Client: The target is the TIR domain of rat interleukin-1 receptor accessory protein-like 1.

Its sequence is: KDYDAYLSYTKVDPDQWNQETGEEERFALEILPDMLEKHYGYKLFIPDRDLIPTGTYIEDVARCVDQSKRLIIVMTPNYVVRRGWSIFELETRLRNMLVTGEIKVILIECSELRGIMNYQEVEALKHTIKLLTVIKWHGPKCNKLNSKFWKRLQYEM

My starting minibinder is: SKRELMRRFLRFFRSMARSSARYIIIILRREGRGFRRIIRFIERRLDRMTLDDIRELIELLRRSRSRSRRYLIAILRDVINFYDNHYDYIERL

Predicted structure:
Amino acid sequence: KDYDAYLSYTKVDPDQWNQETGEEERFALEILPDMLEKHYGYKLFIPDRDLIPTGTYIEDVARCVDQSKRLIIVMTPNYVVRRGWSIFELETRLRNMLVTGEIKVILIECSELRGIMNYQEVEALKHTIKLLTVIKWHGPKCNKLNSKFWKRLQYEM
Amino acid sequence: SKRELMRRFLRFFRSMARSSARYIIIILRREGRGFRRIIRFIERRLDRMTLDDIRELIELLRRSRSRSRRYLIAILRDVINFYDNHYDYIERL
């Protein structure tokens, strides 16, 4: 596998930015990649940074996820509303990887997600994934070096 | 099979469109009473929302004074992009 993990995250629209969503986005775009790559030495695929179009979007995503050992989802309320997972559930190759356990999924939950639109679809997704680990990010204090959050994440990697 | 994949994709698309449209009604109602025409447009089409209906809804929102209109339009554009990306992919199989 070319990558240790594919990182899935949906950016917040500027209209929806606030202190909480800003901290989640900083975690997803800066802190998590820096910790995994610079401190732990993992090789990440980050679509907004690394995707080079060579075919249709679906084909490019499928190829890059297939080249990754793990799928990391930073699941925020915005990710749920926008159904950020949909490509992994509906594209045949990607869905098969989830169902068979060919890829391990680490789902990082940010904020309380119950009551968010589409949350029932999140429960259905979790049932689909054979090798699923859920880790909760409780806010910026989780970002501190050697926190329980990082110890749990590194163990699950 | 290609036919089975297309059928599953279309079922998911309809569910996605319906849920997104329901959410838009909730947000517009929270903003106030000035969006009755948009809400009625959605309600009449909720169970059979087509791609053209979604495009029309985007235009209605764009012309509206909703404080959330960019966000609601982004949600609907996600539905359109989902359809276009998967339809093109399945057609090439």
């Amino acid at each position: 596998k070319d990558y240790d993990a594919y990182l899935s995250y949906t950016k917040v629209d500027p209209d929806q930015w606030n202190q909480e969503t800003g901290e989640e986005e900083r975690f997803a775009l800066e802190i998590l990649p820096d910790m995994l790559e610079k401190h732990y030495g993992y090789k990440l695929f980050i679509p907004d940074r690394d995707l080079i179009p060579t075919g249709t979007y679906i084909e490019d995503v499928a190829r890059c996820v297939d080249q990754s050992k793990r799928l990391i989802i930073v699941m925020t309320p915005n990710y749920v509303v926008r159904r950020g997972w949909s490509i992994f559930e509906l594209e045949t190759r990607l869905r098969n990887m989830l169902v068979t356990g060919e890829i391990k999924v680490i789902l990082i939950e940010c904020s309380e997600l119950r009551g968010i639109m589409n949350y029932q679809e999140v429960e259905a997704l979790k049932h689909t994934i054979k090798l699923l680990t859920v880790i909760k990010w409780h806010g910026p204090k989780c970002n501190k070096l050697n926190s329980k959050f990082w110890k749990r994440l590194q163990y699950e990697m | 099979s290609k036919r089975e994949l297309m059928r599953r994709f279309l079922r998911f698309f309809r569910s996605m469109a319906r849920s997104s449209a329901r959410y838009i009604i909730i947000i517009l109602r929270r903003e106030g009473r000035g969006f009755r025409r948009i809400i009625r447009f959605i309600e009449r089409r909720l169970d059979r929302m087509t791609l053209d209906d979604i495009r029309e809804l985007i235009e209605l929102l764009r012309r509206s004074r909703s404080r959330s209109r960019r966000y609601l339009i982004a949600i609907l554009r996600d539905v359109i992009n989902f359809y276009d990306n998967h339809y093109d992919y399945i057609e090439r199989l």

What is the site like?

Consultant: It combines helices and loops. The target offers hydrophobic side chains such as Ile58, Val81, Leu90 and Met117, among basic Arg82 and Arg83 and acidic Asp13, Glu59 and Glu91. The binder faces them with helices 1 and 4. All structures and outcomes here come from comparing predicted complexes, not from measurement.

Client: What does M16Y do, in helix 1?

Consultant: It makes a poorer predicted binder. Binder Met16 rests against target Arg83, and with tyrosine there the complex has no reliable predicted arrangement. A rigid ring may be harder to accommodate than flexible methionine in this starting sequence, but there are no dependable new contacts to confirm that. The start remains the working design.

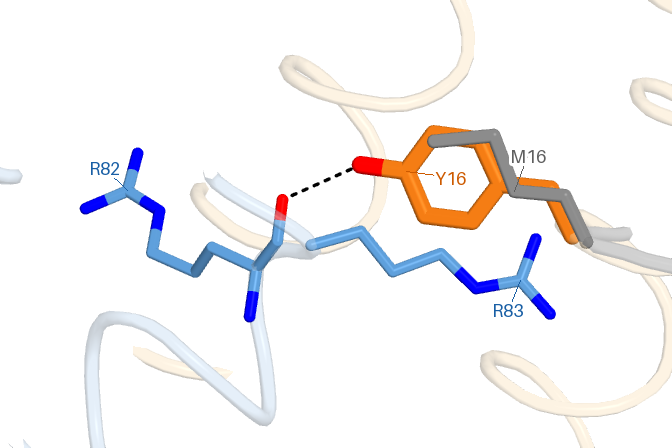
M16Y is shown near target Arg82 and Arg83, with the old side chain gray, the new one orange and target residues blue. The close-ups each come from a single predicted structure, whose polar contacts are dashed; the text counts only contacts that most of the models share.

Client: And M16Y+N85I, which adds an edit in helix 4?

Consultant: This candidate is predicted to bind worse than the start. Binder Asn85 lies against target Ile58, so isoleucine might seem a natural hydrophobic partner. Yet with it and Tyr16, the binder again cannot be placed with confidence. Neither edit is kept.

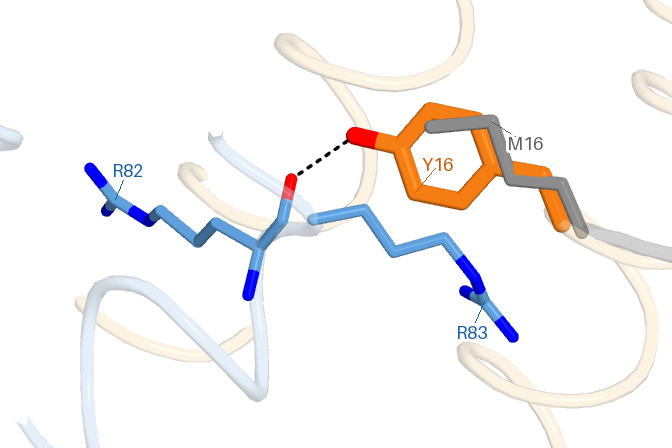
The M16Y edit appears beside target Arg82 and Arg83.

Client: How about D78E, in helix 4?

Consultant: It is predicted to impair binding, so Asp78 stays. That binder aspartate sits against target Arg82 and forms a salt bridge with it. Glutamate keeps the charge but adds a methylene, and no trustworthy pose emerges. I infer that the reach of the acid matters as well as its charge.

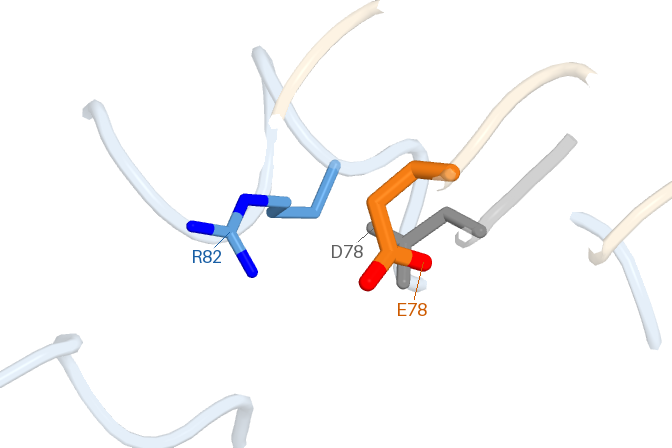
D78E is drawn with target Arg82.

Client: What happens with A74S+H86Y, both in helix 4?

Consultant: The pair is predicted to bind slightly more tightly, and becomes the working design. Binder Ala74 only grazes target Asp13 and Arg82, whereas the serine hydroxyl hydrogen-bonds to Asp13. Binder His86 touches target Ile58, while the larger tyrosine also reaches Ile87 and Leu90. Elsewhere, binder Ile75 gains contact with target Arg82, and binder Phe82 loses target Ser86. Either the hydrogen bond or the wider hydrophobic coverage could explain the small gain.

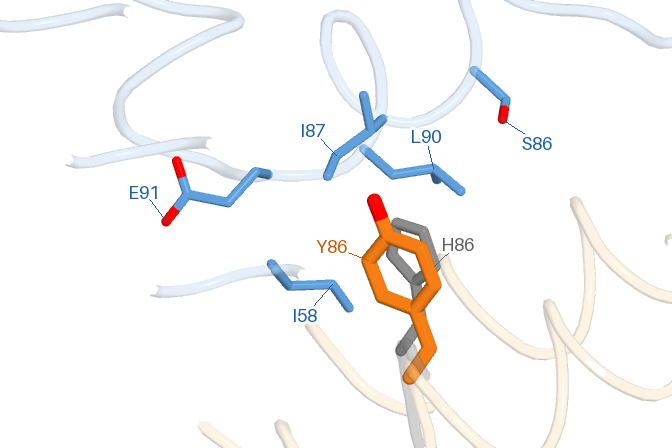
H86Y is shown among target Ile58, Ser86, Ile87, Leu90 and Glu91.

Client: From there, what about S74R+F82Q, on the same helix?

Consultant: The calculation disfavors it. Binder Arg74 replaces serine's hydrogen bond to target Asp13 with a salt bridge, but also brings positive charge close to target Arg82. Binder Gln82 hydrogen-bonds to target Ser86, giving up phenylalanine's packing against Leu90. Repulsion, lost hydrophobic contact or both may outweigh the new polar interactions. The working design is unchanged.

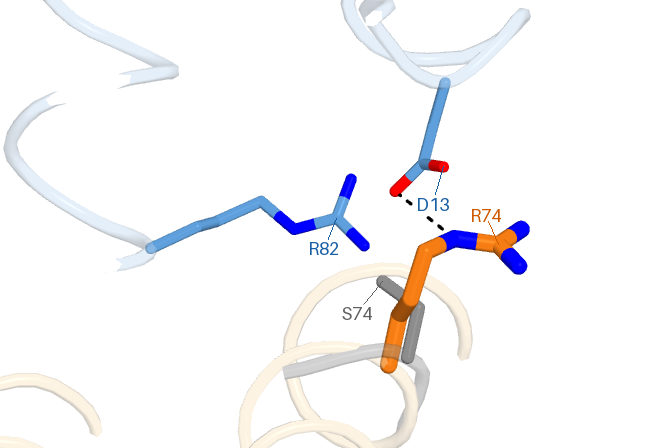
S74R appears with target Asp13 and Arg82.

Client: How does M16Y+N85D fare?

Consultant: It is a better predicted binder, and both edits carry forward. Binder Tyr16 keeps methionine's contact with target Arg83 and adds a hydrogen bond to the backbone of Arg82. Binder Asn85 by now only brushes target Tyr57 and Ile58, and aspartate only brushes Ile58.

The new hydrogen bond is a tempting explanation, but M16Y is disfavored in both earlier candidates. Its effect may depend on Asp85 or on the retained Ser74 and Tyr86, or Asp85 may supply the gain itself. This comparison cannot separate those possibilities.

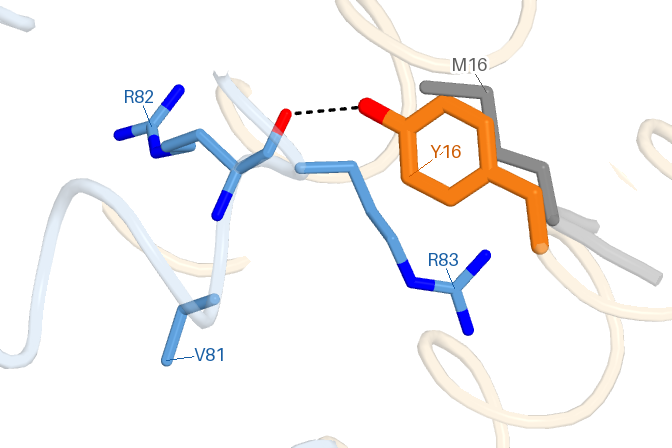
M16Y is pictured alongside target Val81, Arg82 and Arg83.

Client: What about R8Y+Y71Q, in helices 1 and 4?

Consultant: That candidate is predicted to bind far more weakly and is dropped. Binder Arg8 sits near target Arg95, so removing its charge looks helpful on paper, while binder Tyr71 leans on target Gln16. With both replaced, the prediction finds no convincing placement. Losing the aromatic surface at 71 may be costly, though Tyr8 could also be responsible.

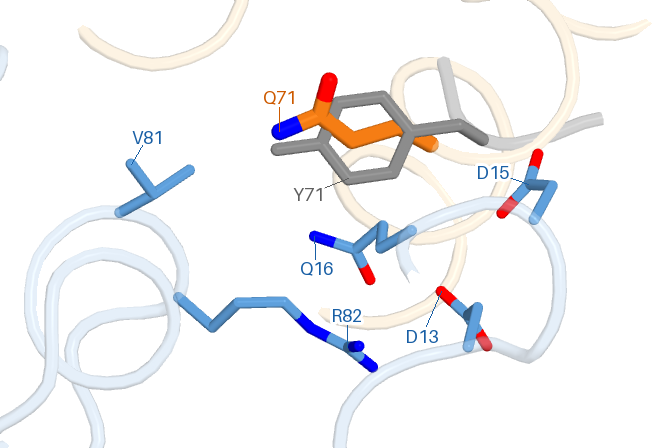
Y71Q is shown with target Asp13, Asp15, Gln16, Val81 and Arg82.

Client: And Y86W, in helix 4?

Consultant: It is probably a poorer predicted binder, so Tyr86 stays. The tyrosine covers target Ile58, Ile87 and Leu90 and hydrogen-bonds to the backbone of Ile87. Tryptophan keeps that packing and reaches target Glu91, but loses the bond. Other contacts rearrange too: binder Phe12 gains target Arg83 and Trp85, while binder Tyr16 loses its backbone bond to target Arg82. The bulkier ring may alter how the whole binder sits.

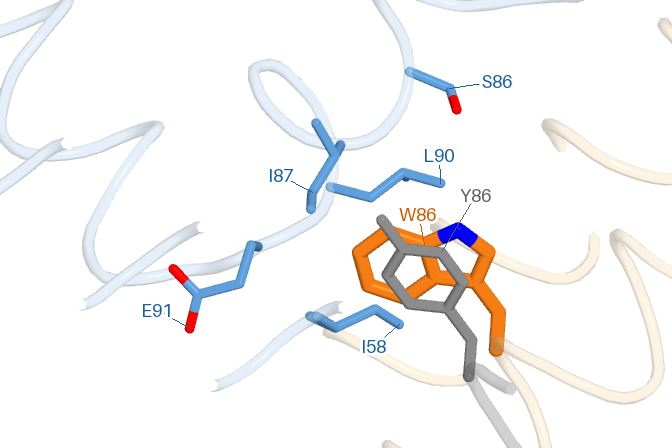
Y86W is drawn amid target Ile58, Ser86, Ile87, Leu90 and Glu91.

Client: What comes of Y71N+D85V, both in helix 4?

Consultant: It is strongly disfavored by the calculation, and neither edit is kept. Beforehand, binder Tyr71 contacts target Gln16 and binder Asp85 hardly meets target Ile58. Afterward, the pose is too uncertain to read. Both candidates that put a smaller amide at 71 fare very badly, which suggests the ring matters, although each carries a second edit.

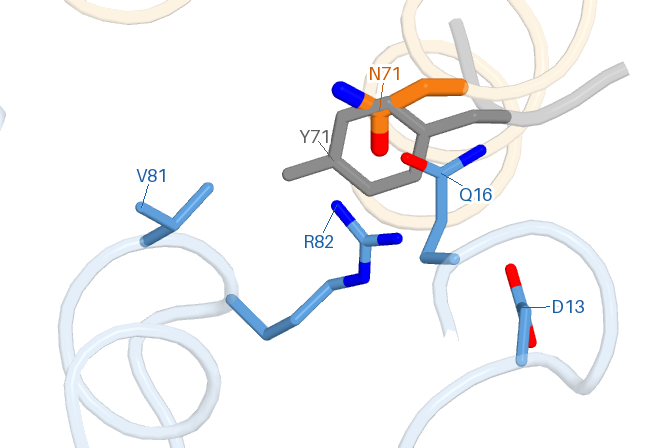
Y71N appears near target Asp13, Gln16, Val81 and Arg82.

Client: What does D88R do, further along helix 4?

Consultant: It is predicted to improve binding and joins the working design. Neither aspartate nor arginine holds a consistent target contact here, so contacts do not explain the gain. A longer-range effect of reversing the charge is possible, but that is conjecture.

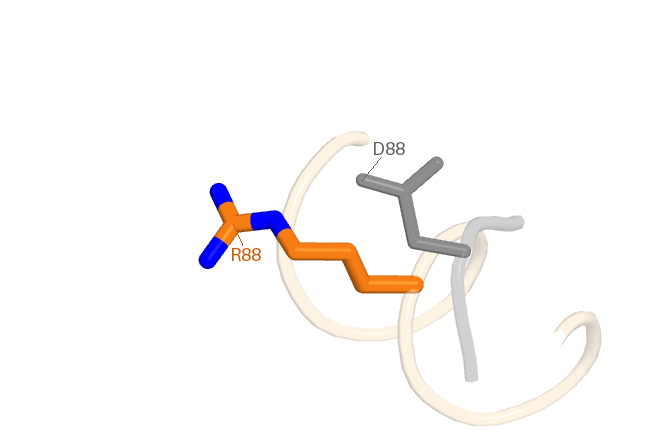
D88R is shown with no target residue close enough to draw.

Client: And S74R+D85S, in that helix too?

Consultant: This pair is predicted to bind much worse and is set aside. In the working design, binder Ser74 now hydrogen-bonds to target Arg82. Arginine again forms a salt bridge with target Asp13 while crowding the like-charged Arg82. Binder Asp85 now rests on target Tyr57, whereas serine only skims Ile58. Either change could hurt, but both Arg74 candidates suggest that a salt bridge should be judged together with its charged neighbors.

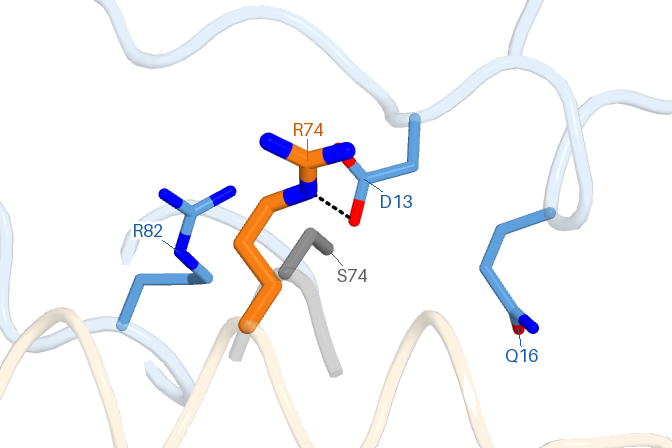
S74R is pictured with target Asp13, Gln16 and Arg82.

Client: Back in helix 1, what about S19L?

Consultant: It is predicted to bind more weakly, so Ser19 stays. That serine hydrogen-bonds to target Arg83 and Asn118. Leucine's side chain cannot, and it meets target Met117 instead as the binder shifts position. Binder Phe9 takes up contact with target Leu90 as Phe12 loses it, and binder Ser15 and Tyr16 lose hydrogen bonds. A small polar residue at 19 seems to help hold the helix in register.

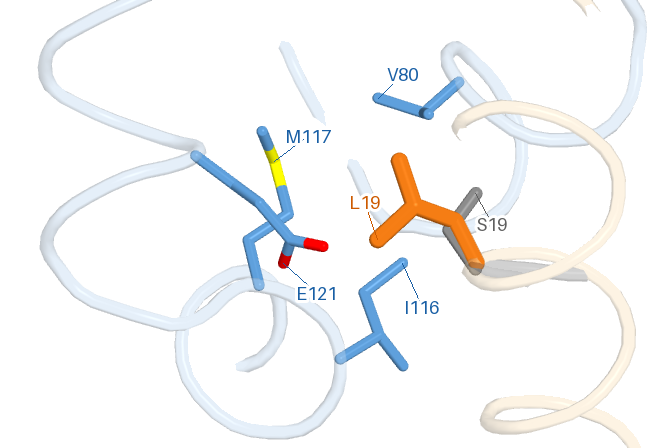
S19L is shown with the old binder laid onto the new pose, near target Val80, Ile116, Met117 and Glu121.

Client: And its neighbor, S20Q?

Consultant: The calculation favors it, and it enters the working design. Binder Ser20 has no lasting contact at this stage, while the longer glutamine hydrogen-bonds to the backbone of target Val81. Binder Asp85 also gains packing against target Thr56 and hydrogen bonds to the backbone of Tyr57 and Ile58. Binder Ser15 and Tyr16 lose their bonds to target Arg83 and Arg82, respectively, and binder Arg92 leaves target Thr56. The new backbone bonds plausibly outweigh those losses.

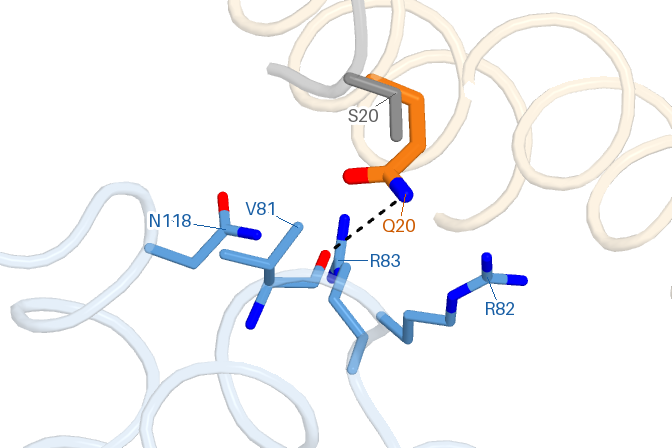
S20Q is drawn beside target Val81, Arg82, Arg83 and Asn118.

Client: What about R77E, in helix 4?

Consultant: It is predicted to bind about as well, and is not adopted. Neither residue engages the target steadily, which may be why the charge reversal is tolerated. Binder Tyr86 loses a backbone bond to target Leu90, and binder Tyr89 loses packing against target Glu91, without a clear net effect.

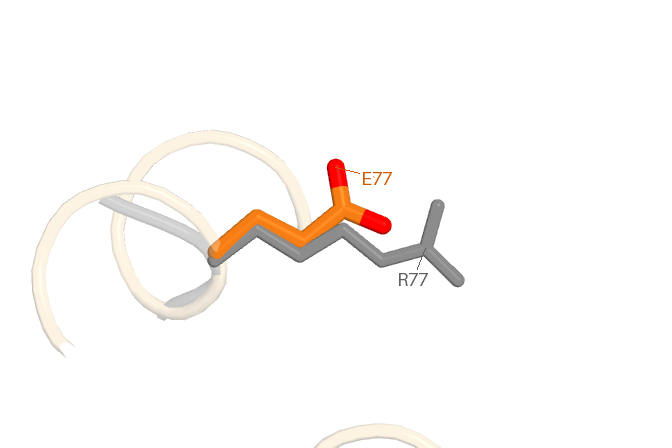
R77E appears with no target residue near enough to be drawn.

Client: Which design is best overall?

Consultant: The one carrying M16Y+S20Q+A74S+N85D+H86Y+D88R. It is a far better predicted binder than the start, with moderate confidence in its modelled interface.

Its sequence is: SKRELMRRFLRFFRSYARSQARYIIIILRREGRGFRRIIRFIERRLDRMTLDDIRELIELLRRSRSRSRRYLISILRDVINFYDDYYRYIERL

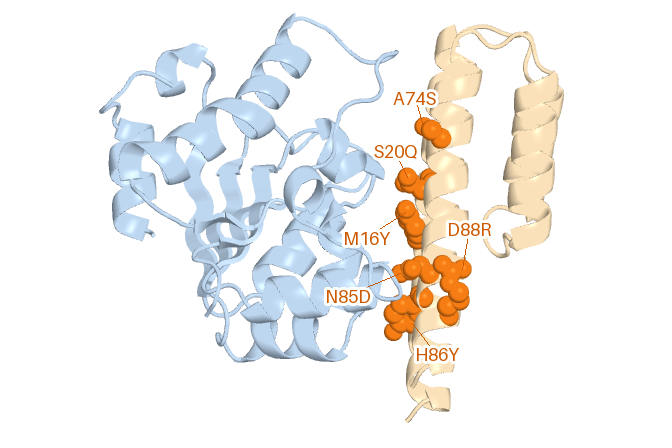
The whole final complex has the target pale blue and the binder pale orange, with side chains that differ from the start as orange spheres.

Client: So what does this target want from a binder?

Consultant: The predictions favor aromatic coverage of its hydrophobic surface. Binder Phe12, Phe82 and Tyr86 gather around target Leu90, binder Tyr86 and Tyr89 cover target Ile58, and binder Tyr23 covers target Val81 and Met117. Of these, only positions 82 and 86 are probed by edits. Binder Tyr71, against target Asp13 and Gln16, also seems worth keeping.

They also favor polar side chains of suitable length: short Asp78 for target Arg82, small hydrogen-bonding serines at binder positions 19 and 74, and a longer Gln20 to reach the target backbone. Binder Asp85 ends up bonding to backbone too, and arginine is preferred to aspartate at 88 for unclear reasons.

They disfavor leucine at 19, glutamate at 78 and probably tryptophan at 86. On the weaker evidence of paired edits, they also argue against arginine at 74 beside target Arg82, and against trading the rings at 71 or 82 for amides.